# Fitting a helical minibinder to an exposed β-sheet

An exposed β-sheet poses an awkward chemical problem. Greasy side chains lie beside polar groups that are content in water, so a binder has to cover the former without leaving the latter buried and unpaired. This site, on a carboxypeptidase-like regulatory domain-containing protein from Bacteroides, mixes phenylalanines and valines with asparagine, serine and lysine.

Target sequence: MPQPWRQDRQWQAVAGKVTDRQGNPVEFANIVLFSLPDSAFVTGAVSGADGNFRLSVQEHKGLLKVSSVGYATLYRECKAGDTLDLILEADTRLLDEVVVKAICPRRA

Starting minibinder, 94 residues: SEEEMEEIIEEIRELLEEVAERNPDEILDEMLDPVRFLRFALKKGDYAMMINILNALLHRLKKYEKRFPEDKEDVDELREMVEEIKEKVEEESQ

Here is the predicted structure of the unmutated complex.
């Protein structure tokens, strides 16, 4: 007999907290999940005021891309059920790239 | 309705991409992914996730307007569309 509770099976969570190096929460960070190995977009979220995020996923494993203005982009492998602490580093390269693009544009 | 919100989300995406072509800026790049997340959340009916994403968009729009006041008209249009979706999310959750 079919069970109604089985629809949308295997919804699991990848959750965590995004902070800076000092442990301060990073609000509104973009968290994108890509499937592996094909690197296709799966889902995404933004971190809240406490730095927390939650993704509802059916994928067994994937790659997180975490970004926020002023921070270097973080990549982290993950799997369904993970709870992750993600620390973003300030992106001094972004400021340098803006100067370089103004003088000698190149792709980063 | 879901169809109405989907149309508004597409209009937001189109206007964001248009503005970003004129003024490539990291704030605009950081808004394009949330618009994609918003479409996904809408299809799942995850209204709590939608509200969080919409608030992030409003925050980014305020920061963008401060850096580029010459784009105020586009920012105002984007803000109105984001706020319209927020209102519809509240109506759809009933």
């Amino acid at each position: 007999m079919p069970q109604p509770w089985r629809q949308d099976r295997q919804w699991q969570a990848v959750a965590g907290k995004v902070t800076d190096r000092q442990g301060n929460p990073v609000e509104f960070a973009n968290i994108v999940l890509f499937s592996l190995p094909d690197s296709a977009f799966v889902t995404g979220a933004v971190s809240g005021a406490d730095g927390n995020f939650r993704l509802s996923v059916q994928e067994h494993k994937g790659l997180l891309k975490v970004s926020s203005v002023g921070y270097a982009t973080l990549y982290r492998e993950c799997k369904a059920g993970d709870t992750l602490d993600l620390i973003l580093e300030a992106d001094t390269r972004l400021l340098d790239e803006v100067v370089v693009k103004a003088i000698c544009p190149r792709r980063a | 309705s879901e169809e109405e919100m989907e149309e508004i989300i597409e209009e937001i995406r189109e206007l964001l991409e248009e503005v970003a072509e004129r003024n490539p800026d990291e704030i605009l790049d950081e808004m394009l992914d949330p618009v994609r997340f918003l479409r996904f959340a809408l299809k799942k009916g995850d209204y709590a996730m939608m509200i969080n994403i919409l608030n992030a968009l409003l925050h980014r729009l305020k920061k963008y307007e401060k850096r580029f006041p010459e784009d105020k008209e586009d920012v105002d249009e984007l803000r109105e569309m984001v706020e319209e979706i927020k209102e519809k999310v509240e109506e759809e959750s009933q």

All structures and effects on binding described here came from computation, not from experiments. Each candidate was made from the parent, meaning the best design up to that point, and compared with it. Residues belong to the binder unless marked as the target's.

## 1. E26W and A56V

Together, E26W and A56V were predicted to bind far worse. E26 had rested on target V69 and A56 on target F28 and V46, but the candidate had no reliable docked structure. Added bulk may have been responsible, though neither change was isolated.

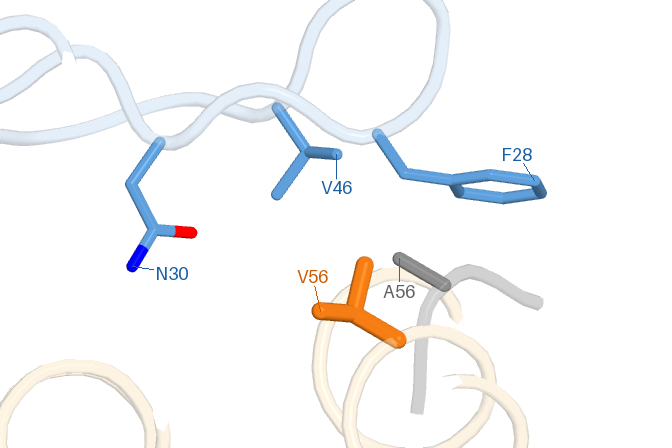
A56V near target F28, N30 and V46, with the old side chain gray, the new one orange and target residues blue. Dashes in these pictures mark polar contacts in a single prediction; a bond that most other predictions lack is treated as absent in the text.

## 2. A56L and R60V

Pairing A56L with R60V left predicted binding about level, so the parent stayed. Leucine kept alanine's partners and added target N30, while valine traded arginine's hydrogen bond to the target F28 backbone for contact with target V69. The binder also shifted, and gains may have offset losses.

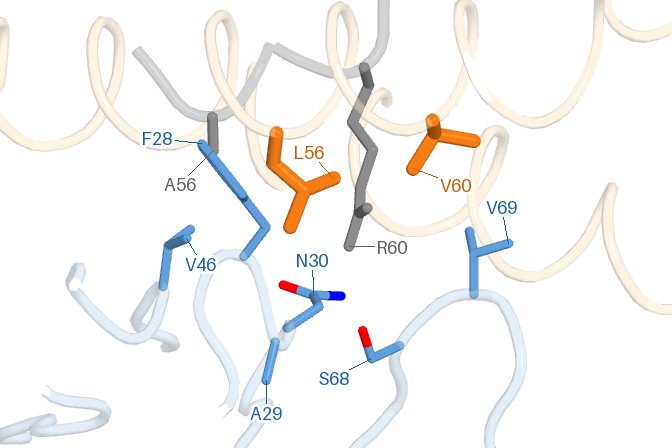
A56L and R60V with target F28, N30, V46 and V69.

## 3. E30K and P34Q

The candidate carrying E30K and P34Q underperformed in silico. E30 had hydrogen-bonded to target N30 and S67, and P34 had lain against target N30 and V46. No dependable complex emerged to show what became of those contacts.

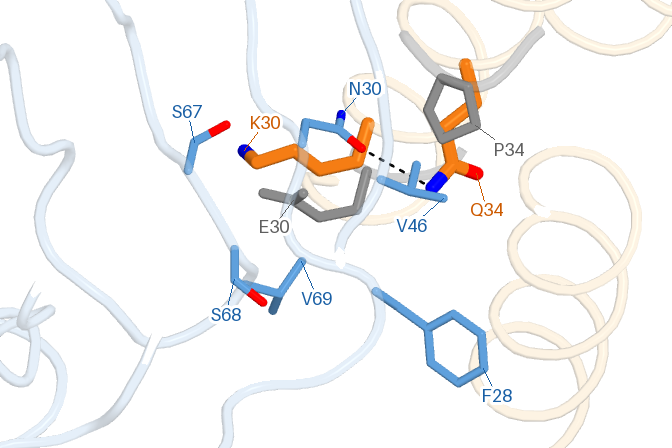
E30K and P34Q with target N30, V46, S67 and V69.

## 4. E30I

E30I made little difference to predicted binding and was not kept. Isoleucine gave up the side-chain hydrogen bonds but preserved the backbone bond to target N30 and leaned on target S68 and V69. The carboxylate therefore appeared dispensable.

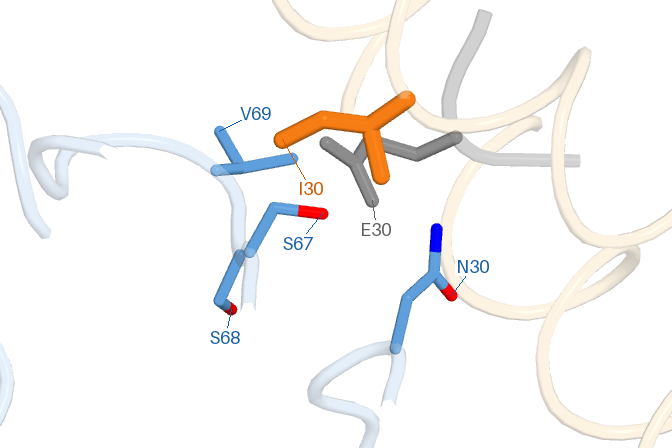
E30I beside target N30, S67, S68 and V69.

## 5. N52F

With N52F alone, the design was predicted to bind far worse. This helix 3 asparagine had only grazed target V46, yet phenylalanine left the binder without a convincing placement. A large, wholly nonpolar ring may have fitted poorly there.

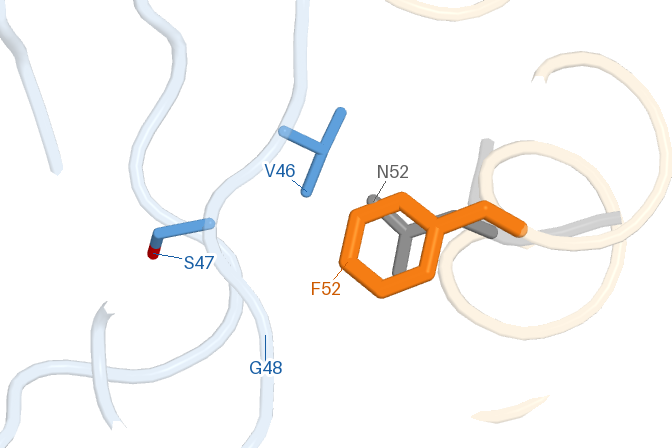
N52F beside target V46, S47 and G48.

## 6. R36I and I53M

R36I plus I53M underperformed the parent in silico. R36 had lain against target F41, while I53 had scarcely reached target V46. The new arrangement was too uncertain to reveal which change did the harm.

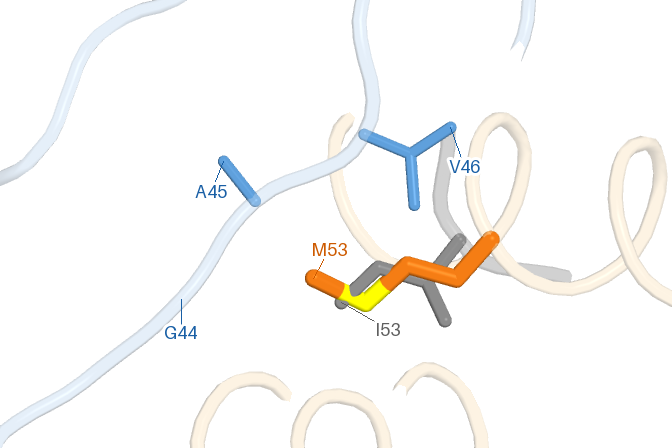
I53M near target G44, A45 and V46.

## 7. I53T and H59Y

The combination of I53T and H59Y outperformed in silico and became the parent. Both helix 3 positions kept their partners: T53 brushed target V46, and Y59 sat against target F28. Tyrosine's larger ring may have covered that phenylalanine better, but the contacts did not settle which change helped.

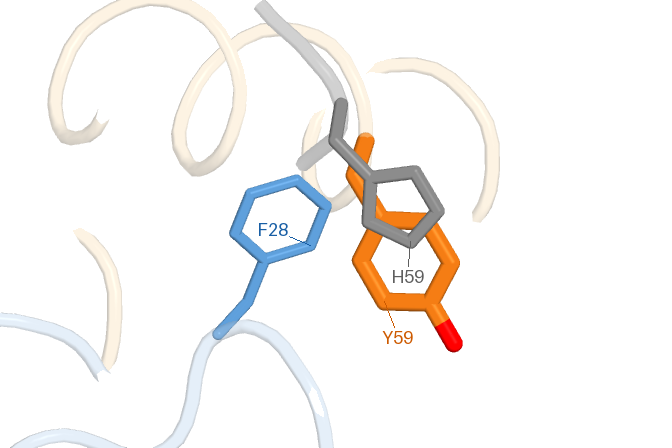
H59Y beside target F28.

## 8. P24D and E26S

Predicted binding worsened with P24D and E26S. Loop position 24 had no lasting target contact before or after, and position 26 still only skimmed target V69. Elsewhere, M49 parted from target A45 and N55 from target F28, suggesting an indirect effect.

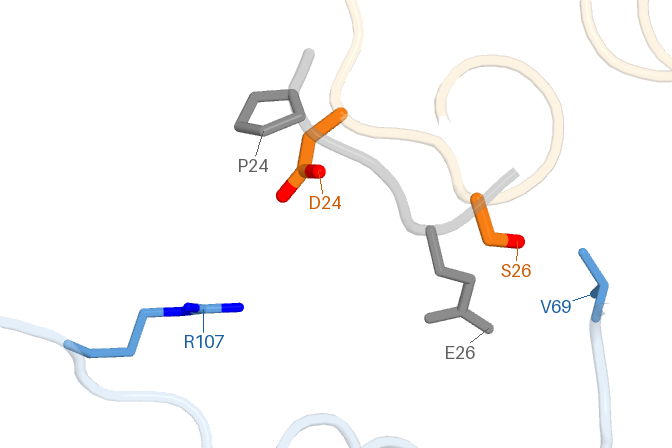
E26S and P24D with target V69 and R107.

## 9. F40L

F40L was predicted to bind better and was carried forward. On helix 2, phenylalanine had met target T43, whereas leucine reached target F41 as well. The smaller, branched side chain probably nestled more easily against this patch.

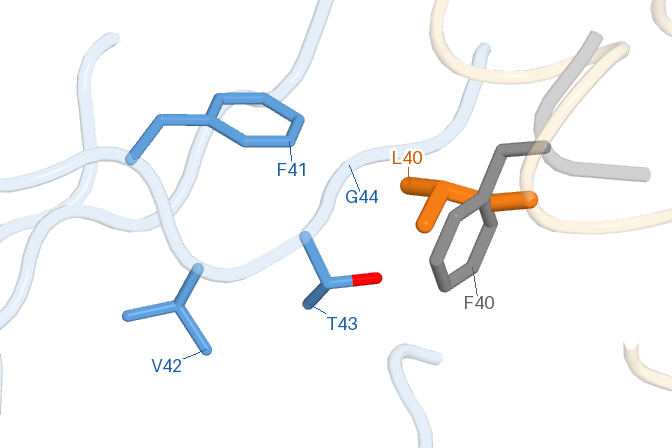
F40L near target F41, V42, T43 and G44.

## 10. P34T

P34T outperformed in silico and joined the parent. Proline had merely rested against target N30, but threonine hydrogen-bonded to it, plausibly satisfying a polar group inside the interface. K63 also gained contact with target V69, while E30 slipped off target S68 and V69.

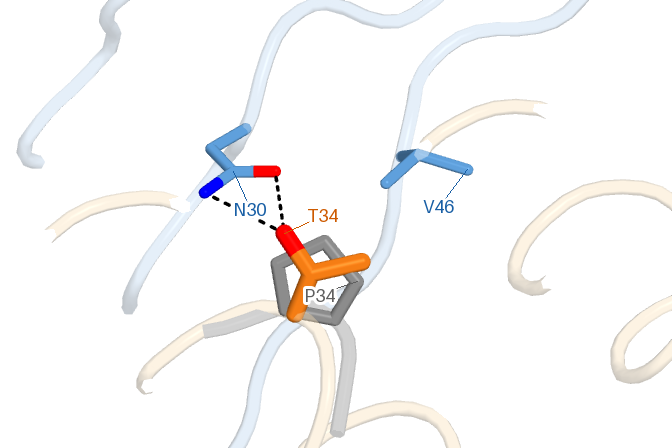
P34T beside target N30 and V46.

## 11. E30Q and N52H

With E30Q and N52H, the candidate was predicted to bind better, and both changes were kept. Q30 retained the backbone bond to target N30 and lay against target S67 and S68, although the hydrogen bond to the former was lost. D33 gained a salt bridge with target K65.

N52 had contacted only target V46. H52 added target E27, F28 and G48, plus a hydrogen bond to the target S47 backbone. Unlike the phenylalanine tried earlier, histidine offered a ring able to hydrogen-bond, which may have suited this spot, though its contribution was not isolated.

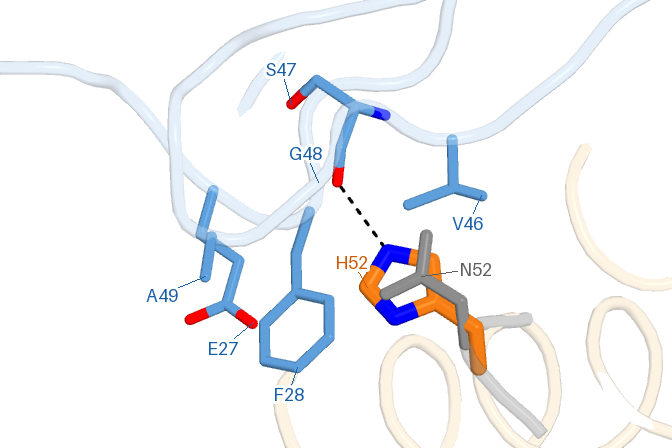
N52H among target E27, F28, V46, S47 and G48.

## 12. K63Y

K63Y roughly matched the parent in silico, and lysine stayed. Either side chain lay against target V69, so the ring apparently offered little beyond lysine's hydrocarbon stem.

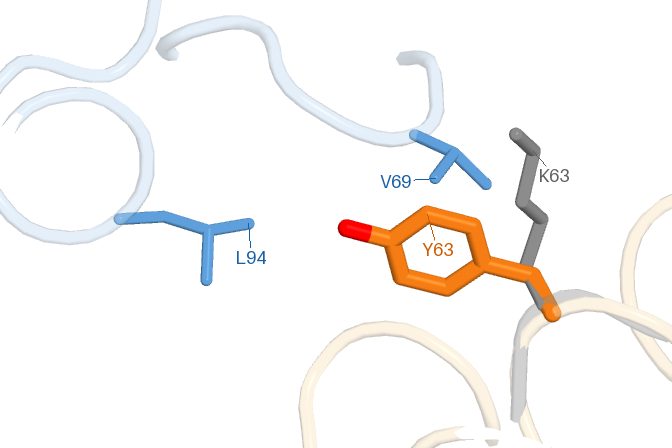
K63Y near target V69 and L94.

## 13. T34Q and R60Q

T34Q with R60Q was predicted to bind worse. Q34 still hydrogen-bonded to target N30 and added target V46, but Q60 lost the bond to the target F28 backbone and only grazed target V69. The salt bridge from D33 to target K65 also vanished, and either loss could have mattered.

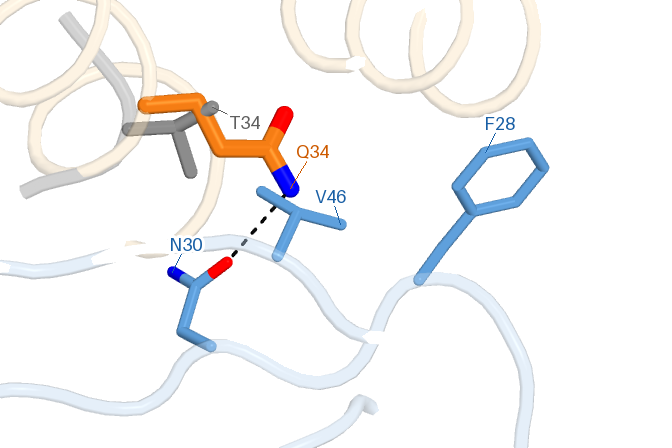
T34Q near target F28, N30 and V46.

## 14. D33N and R36E

Introducing D33N and R36E made the design underperform in silico. Neutral N33 stayed against target V32 but could not form the salt bridge with target K65, and E36 no longer held contact with target F41. Both losses were plausible causes.

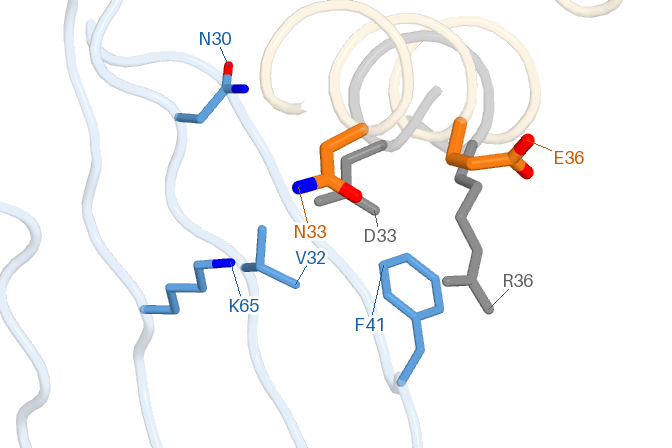
D33N and R36E with target V32, F41 and K65.

## 15. T34S and F37W

For T34S with F37W, the prediction was far worse binding. T34 had bonded to target N30, and F37 had spread across target N30, V32, G44, A45 and V46. Tryptophan may have been too large for that shallow patch, but without a trustworthy complex or separate changes, this remained a guess.

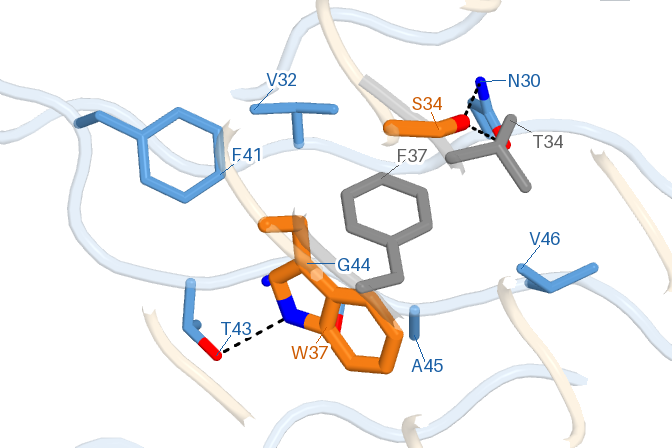
F37W and T34S with target N30, V32, G44, A45 and V46.

## 16. Q30T

Q30T underperformed by a wide margin in silico. Threonine kept the backbone bond and leaned on target N30, but left target S67 and S68. A new salt bridge from E26 to target R93 did not compensate. Since isoleucine, also β-branched, had been tolerated in an earlier parent, short reach seemed a likelier cause than branching.

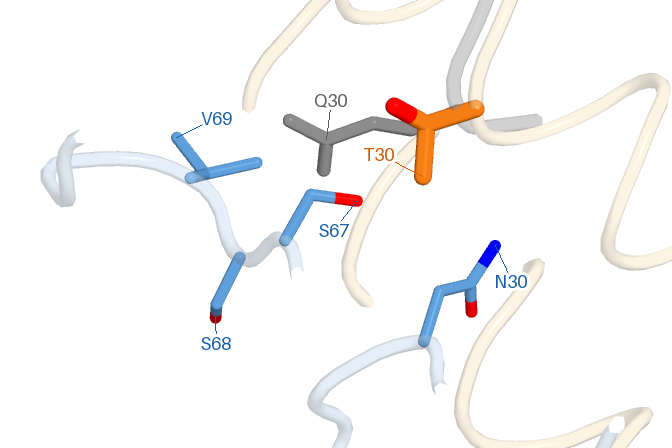
Q30T beside target N30, S67, S68 and V69.

## 17. E26F and N55I

The E26F and N55I candidate was predicted to bind worse. Phenylalanine removed a negative charge near the acidic target D91 but found no stable partner, while I55 touched target F28 as asparagine had. These contacts did not explain the decline.

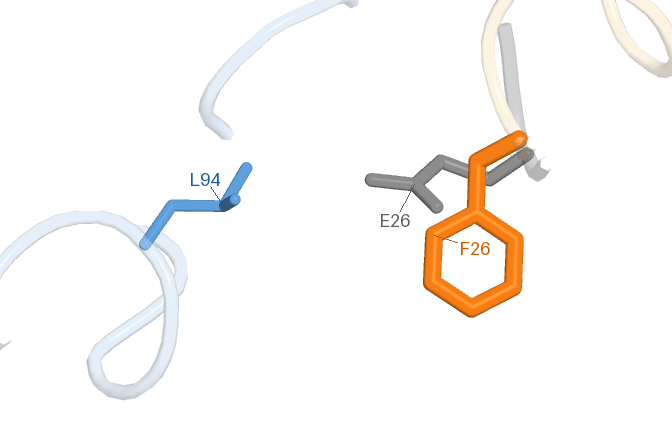
E26F with target L94.

## 18. L40A and N55V

Combining L40A and N55V gave a candidate that underperformed in silico. Alanine fell short of target F41 and T43, whereas position 55 remained against target F28. Lost packing at position 40 was the visible suspect, although valine may have contributed.

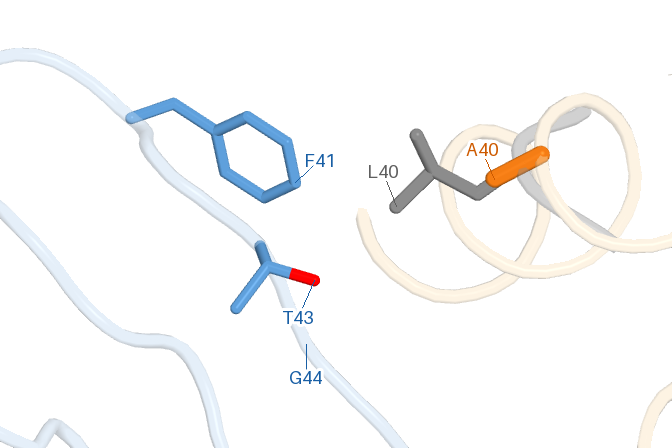
L40A near target F41, T43 and G44.

## 19. R36H and Y59N

After R36H and Y59N, the design was predicted to bind worse. H36 still met target F41, but N59 touched only target F28, where tyrosine had also reached target V69. The reduced coverage offered a possible reason, without clearing the histidine.

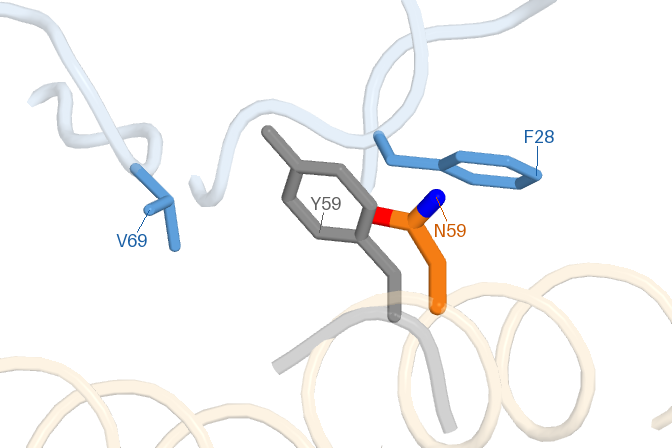
Y59N beside target F28 and V69.

## The best design and what the target wants

Candidate 11 was the overall best, carrying E30Q, P34T, F40L, N52H, I53T and H59Y. It was predicted to bind far better than the start, with a confidently modelled interface.

Final sequence: SEEEMEEIIEEIRELLEEVAERNPDEILDQMLDTVRFLRLALKKGDYAMMIHTLNALLYRLKKYEKRFPEDKEDVDELREMVEEIKEKVEEESQ

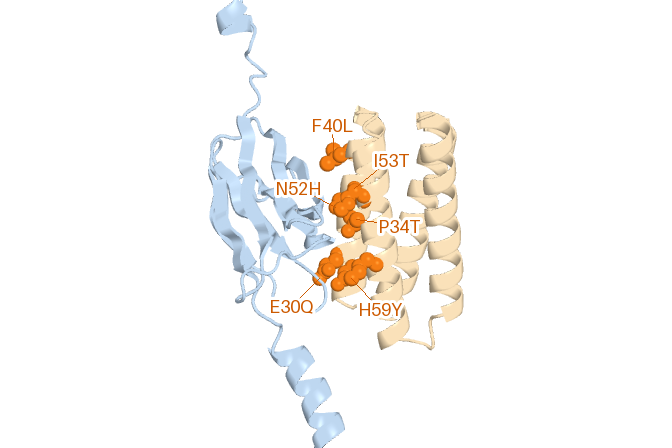
The final complex, with the target pale blue, the binder pale orange and side chains differing from the start as orange spheres.

On helix 2, the predictions favored phenylalanine at 37 over the target surface around V32 and V46, with leucine at 40 and arginine at 36 against target F41. Polar partners accompanied that packing: threonine at 34 for target N30, and an acid at 33 for target K65. Position 30 did best with its backbone bonded to target N30 and a side chain, such as glutamine, reaching the target's S67–V69 stretch.

On helix 3, they favored surrounding target F28, with histidine at 52 also bonding to the target S47 backbone, tyrosine at 59 extending to target V69, and arginine at 60 bonding to the target F28 backbone. Several of these preferences rested on paired changes.

The clearest things to avoid were phenylalanine at 52 and threonine at 30. More tentatively, the predictions disfavored tryptophan at 37, short side chains at 40 and 59, and loss of the charge at 33. Overall, they favored snug hydrophobic cover with a partner for the polar groups beside it.